# Nanobody substitutions at a helical site on a Bacteroidota RNA-binding protein

A largely helical surface that mixes greasy side chains with charged and polar ones poses a chemical problem: a binder must cover the nonpolar patches without stranding polar groups away from water. Here the surface belongs to an RNA-binding protein from Bacteroidota, or possibly one domain of it, and the binder is a 116-residue nanobody.

Target sequence: MLNFIRVRRSNEQDIGEVLKDFFKAFKIDGKVNEIRIKEVWEEVMGKTMARYTSDVRLHNGQLKVFINSAPLKHELTYNKDVIIQRINEAFGEEIVNKLIIH

Starting nanobody: QVQLVESGGGLVQPRGSLRLSCAASGFIFSILAVSWYRQAPGKEREMVSTILTLAGFTNYSDSVKGRFTISRDNAKNTVYLHMNSLKPEDTAVYYCNADTGRSSPWGQGTQVTVSS

Folding the sequences together gives this model.
């Protein structure tokens, strides 16, 4: 099953160069995800939630959201796991592993 | 795409009550919040109340706090605005608005008239 995905493998030296380029692209992808998180937050949580959100930051799998409504912070605390799941679904991979609500 | 239809408006006497309905159809799973707005003649459209679908959060403008209640019925895909203690200054066209993240469709509006 895995083999049909990788059936067009090149030689060992080509694979080594691809891995080096992957590490460079992965670091770039990390910065892209840090930029994209603001768009993804609004898409997942909505424009209404974004109006209560003063800042959104993603670093090393840690998603920090700054909410300017104390009642809303309280309600969001009960929904952390669902929020993390929806954000990761929007990215298509497990980017966020912790949500901090300020 | 999401479509919204408001109903329940009408003519009512002061201190009376009305219940407005905002029925949603189409891709309703995309709805993240529903808000009621109103627009009186010569005035800008103003927020009245909001309900978020994910959290149990509701919000109200100061002018309607304690008199209006927003609620939802998931079985009917409908959001309600229960309006009590109505005043002539509540006279307006009431609109519902859905927040889907990517778009914010509006209903056509329903007229509420509170006689003076």
């Amino acid at each position: 099953m895995l083999n049909f995905i990788r059936v067009r493998r090149s030689n060992e030296q080509d694979i080594g160069e691809v891995l080096k380029d992957f590490f460079k692209a992965f670091k770039i992808d990390g910065k892209v995800n840090e930029i994209r998180i603001k768009e993804v937050w609004e898409e997942v949580m909505g424009k209404t939630m974004a109006r209560y959100t003063s800042d959104v930051r993603l670093h090393n799998g840690q998603l920090k959201v700054f909410i300017n409504s104390a009642p809303l912070k309280h309600e969001l605390t009960y929904n952390k796991d669902v929020i993390i799941q929806r954000i990761n679904e929007a990215f298509g991979e497990e980017i966020v592993n912790k949500l901090i609500i300020h | 795409q999401v479509q919204l239809v408001e109903s329940g408006g009408g003519l009512v006497q002061p201190r009376g009550s009305l219940r407005l309905s905002c029925a949603a159809s189409g891709f309703i799973f995309s709805i993240l919040a529903v808000s009621w707005y109103r627009q009186a003649p010569g005035k800008e459209r103003e927020m009245v109340s909001t309900i978020l679908t994910l959290a149990g959060f509701t919000n109200y403008s100061d002018s309607v706090k304690g008199r209006f209640t927003i609620s939802r019925d998931n079985a009917k895909n409908t959001v309600y605005l229960h309006m009590n203690s109505l005043k002539p200054e509540d006279t307006a066209v009431y609109y519902c608005n859905a927040d889907t993240g990517r778009s914010s469709p509006w209903g056509q509006g329903t007229q509420v008239t509170v006689s003076s």

Residues are numbered sequentially along each chain, without an antibody numbering scheme. All structures and effects on binding are computed, and none is measured.

Initially, the binder's CDR1 and CDR3 loops lie against target residues Glu43 to Thr48, while CDR2 reaches across to Tyr52, Pro71, Leu72 and Ile83. Each design is built from and compared with the reference, meaning the best design so far. Substitutions are always in the binder.

## L32A/A55I/G56N

With L32A/A55I/G56N, predicted affinity falls. In CDR2, Ile55 packs against target Leu76 and Asn79, where alanine made little contact, and Asn56 only grazes Glu75, as glycine did. In CDR1, Ala32 gives up leucine's packing on target Val44, Met45 and Gly46, and binder Ala33 loses target Thr48. The CDR1 losses may outweigh the CDR2 gain.

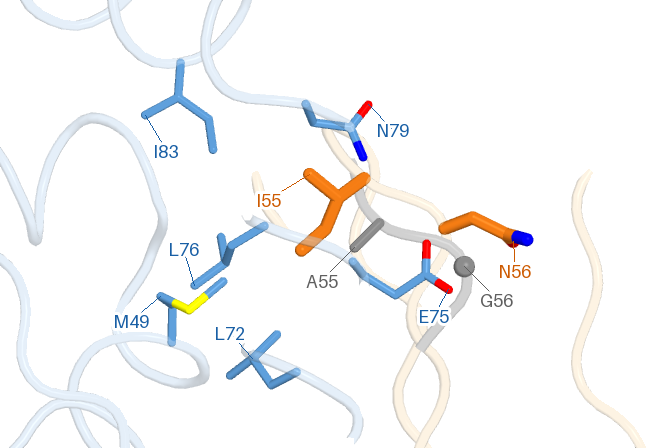
A55I and G56N near target Glu75, Leu76 and Asn79, with old side chains gray, new ones orange and target residues blue. Each close-up shows one of several predicted models, with close polar atoms joined by dashes; the text goes by what most predictions agree on, which may be fewer bonds.

## L32V/L52N/N59R

L32V/L52N/N59R is predicted to bind far worse, and no reliable pose emerges. The design shortens Leu32, makes polar the Leu52 that covered target Thr48 and Met49, and replaces the Asn59 that hydrogen-bonded to target Tyr52. Any of these could be responsible.

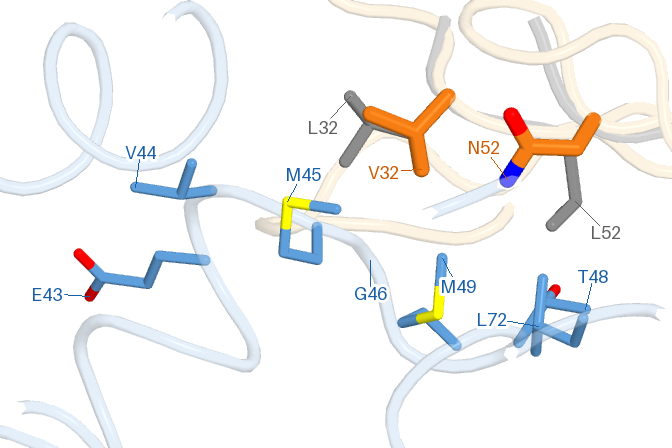
L32V and L52N overlaid on the reference pose, near target Val44, Met45, Thr48 and Met49.

## L32F/G101R/S103N

L32F/G101R/S103N leaves predicted affinity essentially unchanged. Phe32 covers the same target residues as leucine. In CDR3, Arg101 packs against target Glu43 and forms a salt bridge with it, replacing glycine's backbone hydrogen bond to Lys47, while Asn103 loses serine's faint contact with that lysine. The exchanges may cancel, so the starting design remains the reference.

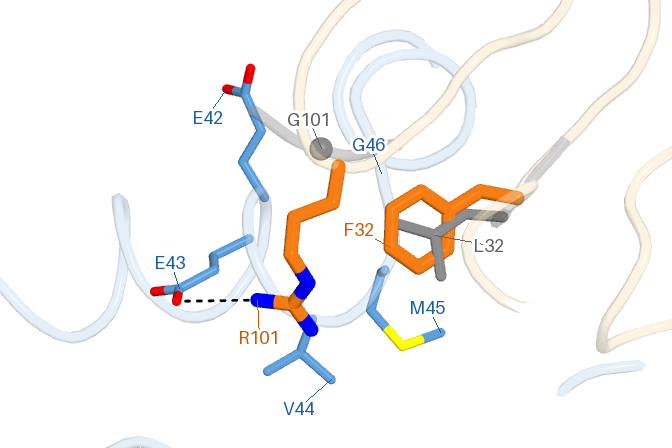
L32F and G101R beside target Glu43, Val44, Met45 and Gly46.

## L54W

Predicted affinity rises with L54W alone. Leu54 in CDR2 packed on target Met45 and Ile83, whereas tryptophan lies against Met45, Met49 and Asn79. Its broad ring plausibly suits the flexible, polarizable methionines. The backbone of binder Gly56 also gains a hydrogen bond to target Glu75, although Leu32 and Leu52 lose packing on target Gly46 and Thr48, respectively. This design becomes the reference.

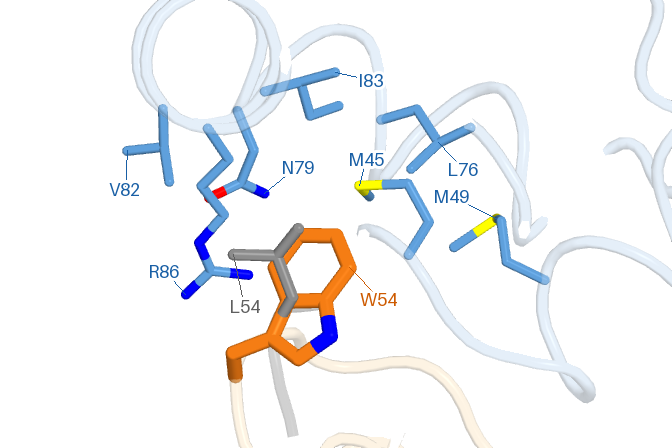
L54W among target Met45, Met49, Asn79 and Ile83.

## F57L/S104W

F57L/S104W brings a large fall in predicted affinity. Phe57 in CDR2 rested on target Tyr52, Pro71 and Leu72; in a shifted pose, leucine meets Glu75, Asn79 and Ile83 instead. Trp104 packs on target Lys47, which serine hardly reached, and other contacts form, but binder Leu32 and Trp54 both leave target Met45. Removing the ring may loosen an anchor, though the added tryptophan could also drive the shift.

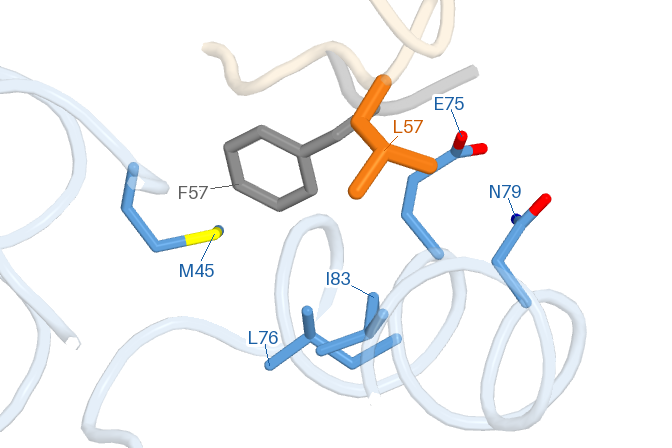
F57L near target Glu75, Asn79 and Ile83, with the reference binder overlaid on the new pose.

## W54I/N59M/D99T

The W54I/N59M/D99T design is predicted to bind much worse and cannot be placed with confidence. It removes the tryptophan ring, the Asn59 amide and the carboxylate of Asp99. In the reference, this CDR3 aspartate packs on target Gly46 and Lys47 and hydrogen-bonds to Thr48 and the backbone of Lys47 and Thr48. The three losses cannot be separated.

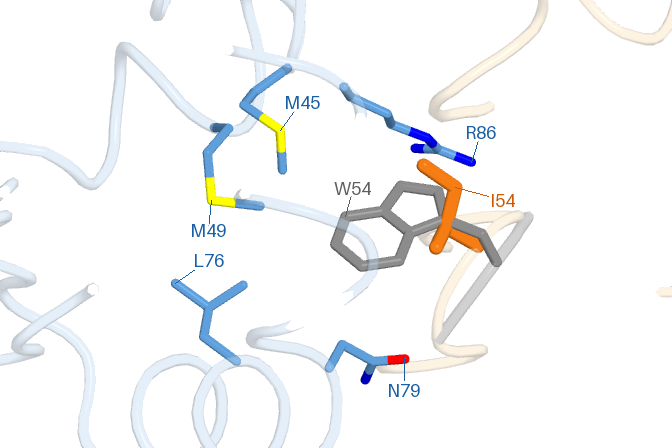
W54I overlaid on the reference pose, near target Met45, Met49 and Asn79.

## F57Y

F57Y on its own sharply lowers predicted affinity. Tyrosine keeps phenylalanine's packing on target Tyr52, Pro71 and Leu72, and binder Ala55 gains contact with Glu75. However, the Gly56 hydrogen bond to target Glu75 disappears, as does the salt bridge from binder Arg102 to target Glu43. The hydroxyl may be awkward to accommodate, but the contacts do not fully explain so large an effect.

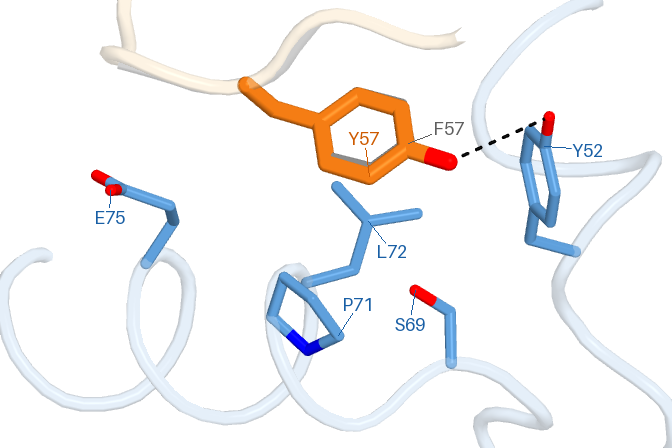
F57Y near target Tyr52, Pro71 and Leu72, with the reference binder overlaid on the new pose.

## L32W/D99N

For L32W/D99N, predicted affinity falls steeply and the pose is uncertain. Tryptophan may be too bulky where Leu32 met target Met45. Asparagine is about the size of aspartate but exchanges an acceptor oxygen for a donor group, which could disturb the hydrogen bonds around target Lys47 and Thr48.

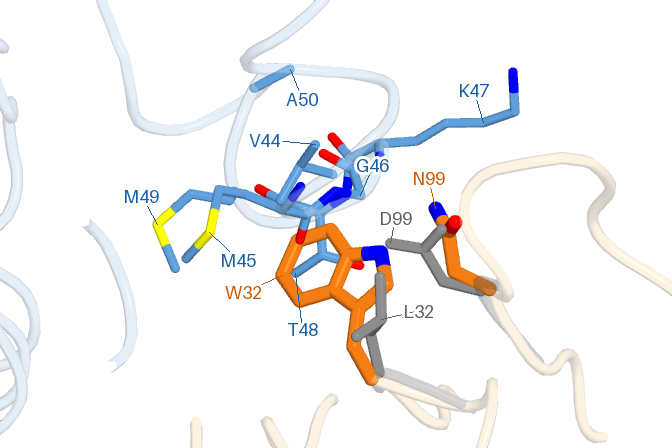
L32W and D99N overlaid on the reference pose, along target Val44 to Thr48.

## N59S/D99Q

N59S/D99Q is predicted to bind far worse, with no dependable model of the complex. Serine may be too short to reach target Tyr52 as Asn59 did. Glutamine, neutral and longer than Asp99, may fit poorly against the backbone of target Lys47 and Thr48.

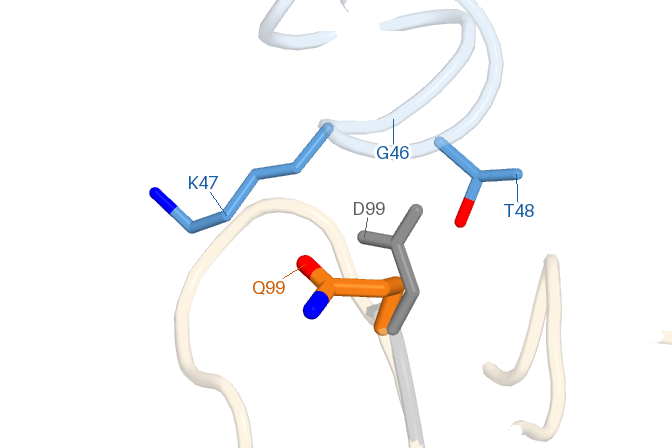
D99Q overlaid on the reference pose, beside target Gly46, Lys47 and Thr48.

## A55T/G56H/D99Q

A large drop in predicted affinity follows A55T/G56H/D99Q, again without a credible pose. Threonine and histidine add bulk where Ala55 skimmed the target and Gly56 hydrogen-bonded to Glu75. The recurrence of Gln99 casts suspicion on that substitution without isolating it.

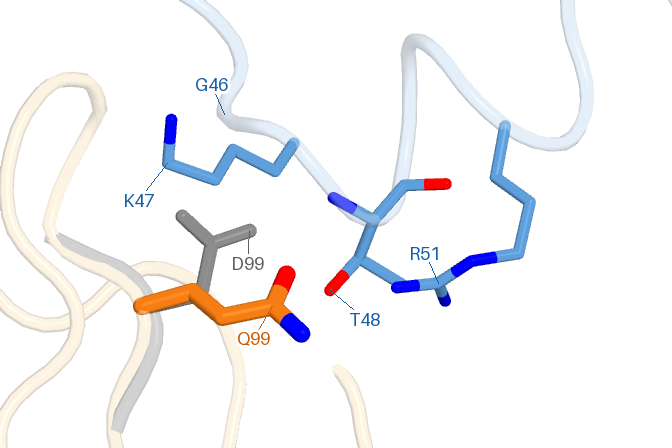
D99Q overlaid on the reference pose, near target Lys47, Thr48 and Arg51.

## A55I

A55I alone makes no appreciable difference to predicted affinity. Alanine brushed target Glu75 and Asn79; isoleucine also reaches Met49, Leu72 and Leu76, but all only lightly. Binder Leu52 regains target Thr48, while Trp54 loses Met49 and Gly56 loses its hydrogen bond. The extra bulk seems tolerated without a snug fit, and the L54W design remains the reference.

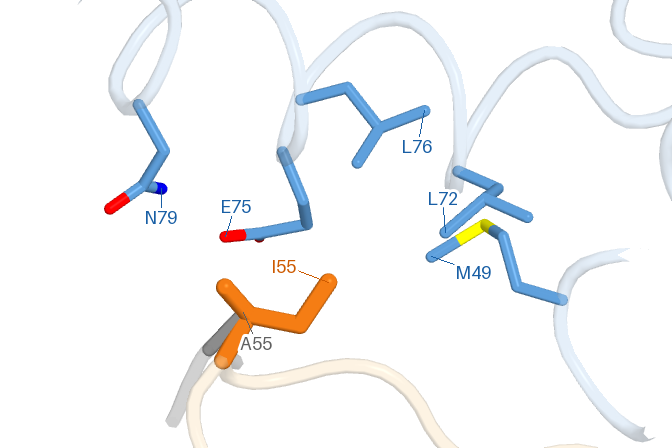
A55I near target Met49, Leu72, Glu75, Leu76 and Asn79.

## F29Y/L52F/A55I

F29Y/L52F/A55I is predicted to bind better. Phe52 packs on target Thr48 and Met49, which the reference's leucine only skimmed, and Ile55 now packs on Glu75. Binder Trp54 exchanges target Met49 for Leu76, while position 29 has no stable contact before or after. Since A55I alone was neutral, better filling by Phe52 is a plausible explanation, perhaps in concert with Ile55. All three substitutions enter the reference.

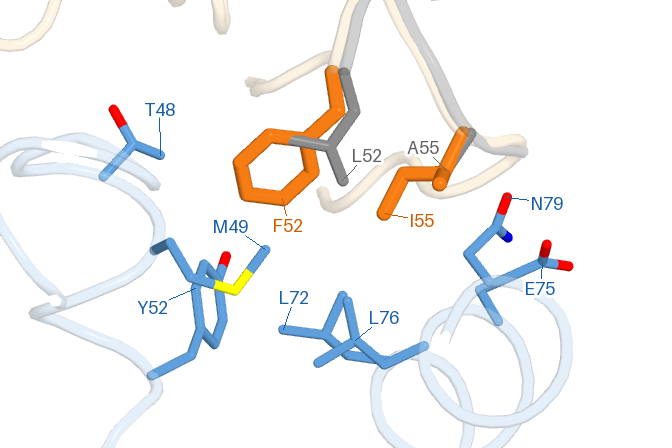
L52F and A55I near target Thr48, Met49 and Glu75.

## L32P/G56N/R102S

Predicted affinity falls with L32P/G56N/R102S. Pro32 packs on target Val44 as well as the Met45 that leucine touched. Position 56 still just brushes Glu75, and position 102 has no lasting contact in either design. The pose shifts: binder Thr50 gains target Thr48 and Trp54 gains Val82, but Ala33 loses Thr48 and Phe57 loses Pro71. Proline's constrained backbone may contribute by reshaping CDR1.

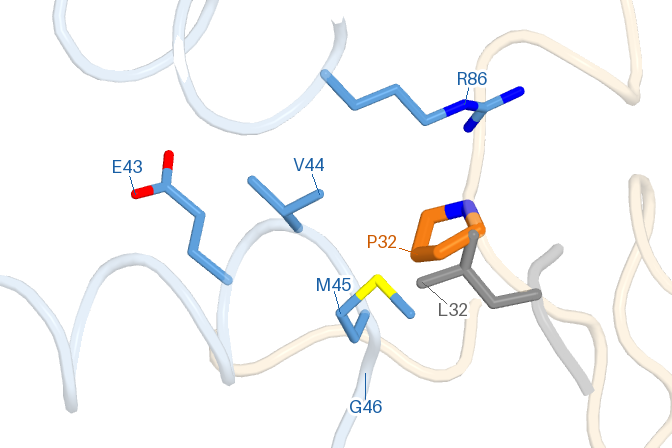
L32P near target Val44, Met45 and Gly46.

## I28T/G56N

I28T/G56N raises predicted affinity. Neither isoleucine nor threonine at CDR1 position 28 contacts the target steadily, and Asn56, like glycine, is only marginally in touch with Glu75. The contacts do not account for the gain. Both substitutions are carried forward.

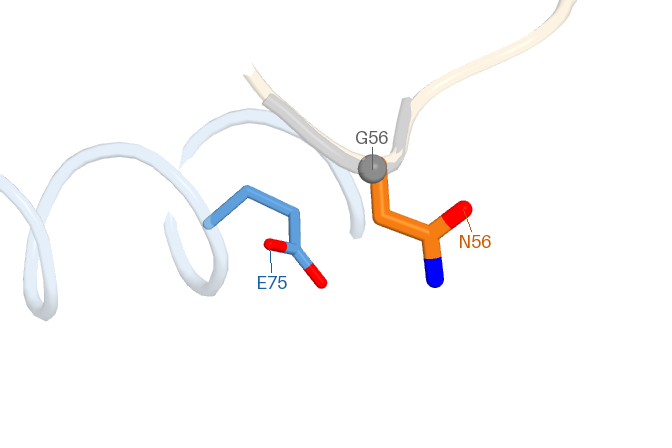
G56N beside target Glu75.

## T53S/D99N

With T53S/D99N, the nanobody is predicted to bind far worse. Position 53 stays out of steady contact, but the pose shifts. Asn99 keeps aspartate's packing on target Gly46 and Lys47 and its bond to the Lys47 backbone, yet loses both hydrogen bonds to Thr48. This suggests that the amide substitutes poorly for the carboxylate in this arrangement, although Ser53 could act indirectly.

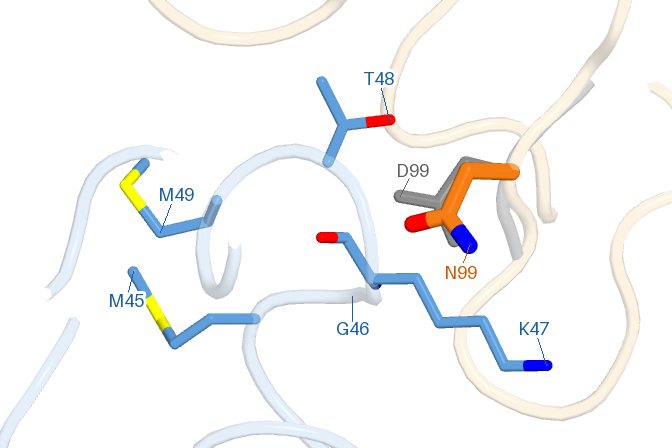
D99N beside target Gly46, Lys47 and Thr48.

## S30K/A33S/D99N

Predicted affinity rises with S30K/A33S/D99N. The pose shifts, and Asn99 leaves aspartate's partners to hydrogen-bond with the backbone of target Val44. Lys30 makes a backbone hydrogen bond to target Arg86, where serine had no stable contact. Ser33 gives up alanine's packing on target Thr48 and only grazes Met45, but binder Thr50 now packs on and hydrogen-bonds to Thr48. Binder Leu32 leaves target Met45 and gains Arg86.

Asn99 may be acceptable here because the altered pose supplies new partners for both it and target Thr48. No single substitution can be credited, and all three join the reference.

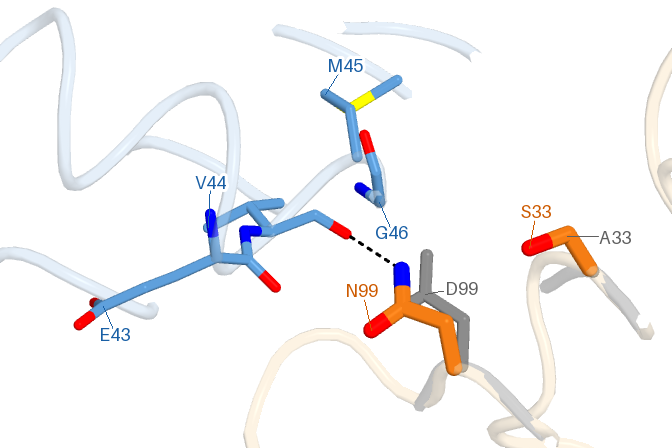
D99N and A33S near target Val44 and Met45, with the reference binder overlaid on the new pose.

## L32G/N56V/F57V

L32G/N56V/F57V is predicted to bind much worse, in a different pose. Gly32 lacks the side chain that packed on target Val44 and Arg86, and merely brushes Thr48. Val56 packs on Val44 and bonds through its backbone to Arg86, whereas Asn56 bonded to Glu75. Val57 also moves to Val44 and Arg86, abandoning phenylalanine's place on Tyr52 and Leu72. Shrinking two hydrophobic anchors probably destabilizes the earlier orientation.

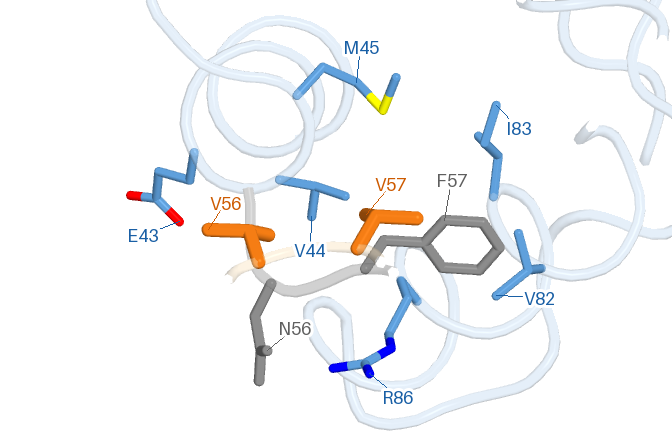
F57V and N56V near target Val44 and Arg86, with the reference binder overlaid on the new pose.

## What the predictions favor at this site

The best design is the reference established by S30K/A33S/D99N, carrying I28T/F29Y/S30K/A33S/L52F/L54W/I55's parent substitution A55I together with G56N/D99N. It is predicted to bind far better than the starting nanobody, with a confidently modelled interface.

Final nanobody: QVQLVESGGGLVQPRGSLRLSCAASGFTYKILSVSWYRQAPGKEREMVSTIFTWINFTNYSDSVKGRFTISRDNAKNTVYLHMNSLKPEDTAVYYCNANTGRSSPWGQGTQVTVSS

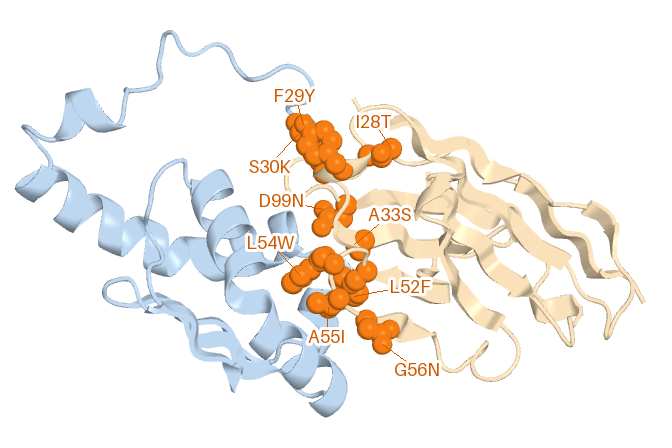
The final complex, with the target pale blue, the binder pale orange and side chains that differ from the start as orange spheres.

The predictions favor a core of large hydrophobic side chains in CDR2. Trp54, the only gain isolated by a single substitution, covers target Met45, Leu76, Asn79, Val82 and Ile83. Phe52 covers target Thr48 and Met49, Phe57 rests on Tyr52 and Leu72, and Ile55 lies against Glu75 and Asn79. In CDR1, Leu32 packs on target Val44 and Arg86.

Around this core, the models favor small polar side chains and accessible backbone groups. Binder Thr50 and Asn59 hydrogen-bond to target Thr48 and Tyr52, respectively. The backbones of binder Lys30 and Thr100 engage target Arg86, and that of Asn56 engages Glu75. Binder Asn99 and Arg102 bond to the target backbone at Val44 and Glu89.

The predictions argue against replacing Phe57, even with tyrosine. Designs that replace Asn59, or put a small residue, proline or tryptophan at position 32, also fare poorly, though always with other substitutions present. Position 99 depends on context: aspartate is favored while it faces target Lys47 and Thr48, and asparagine is favored only alongside Lys30 and Ser33, in a pose that gives it a new partner.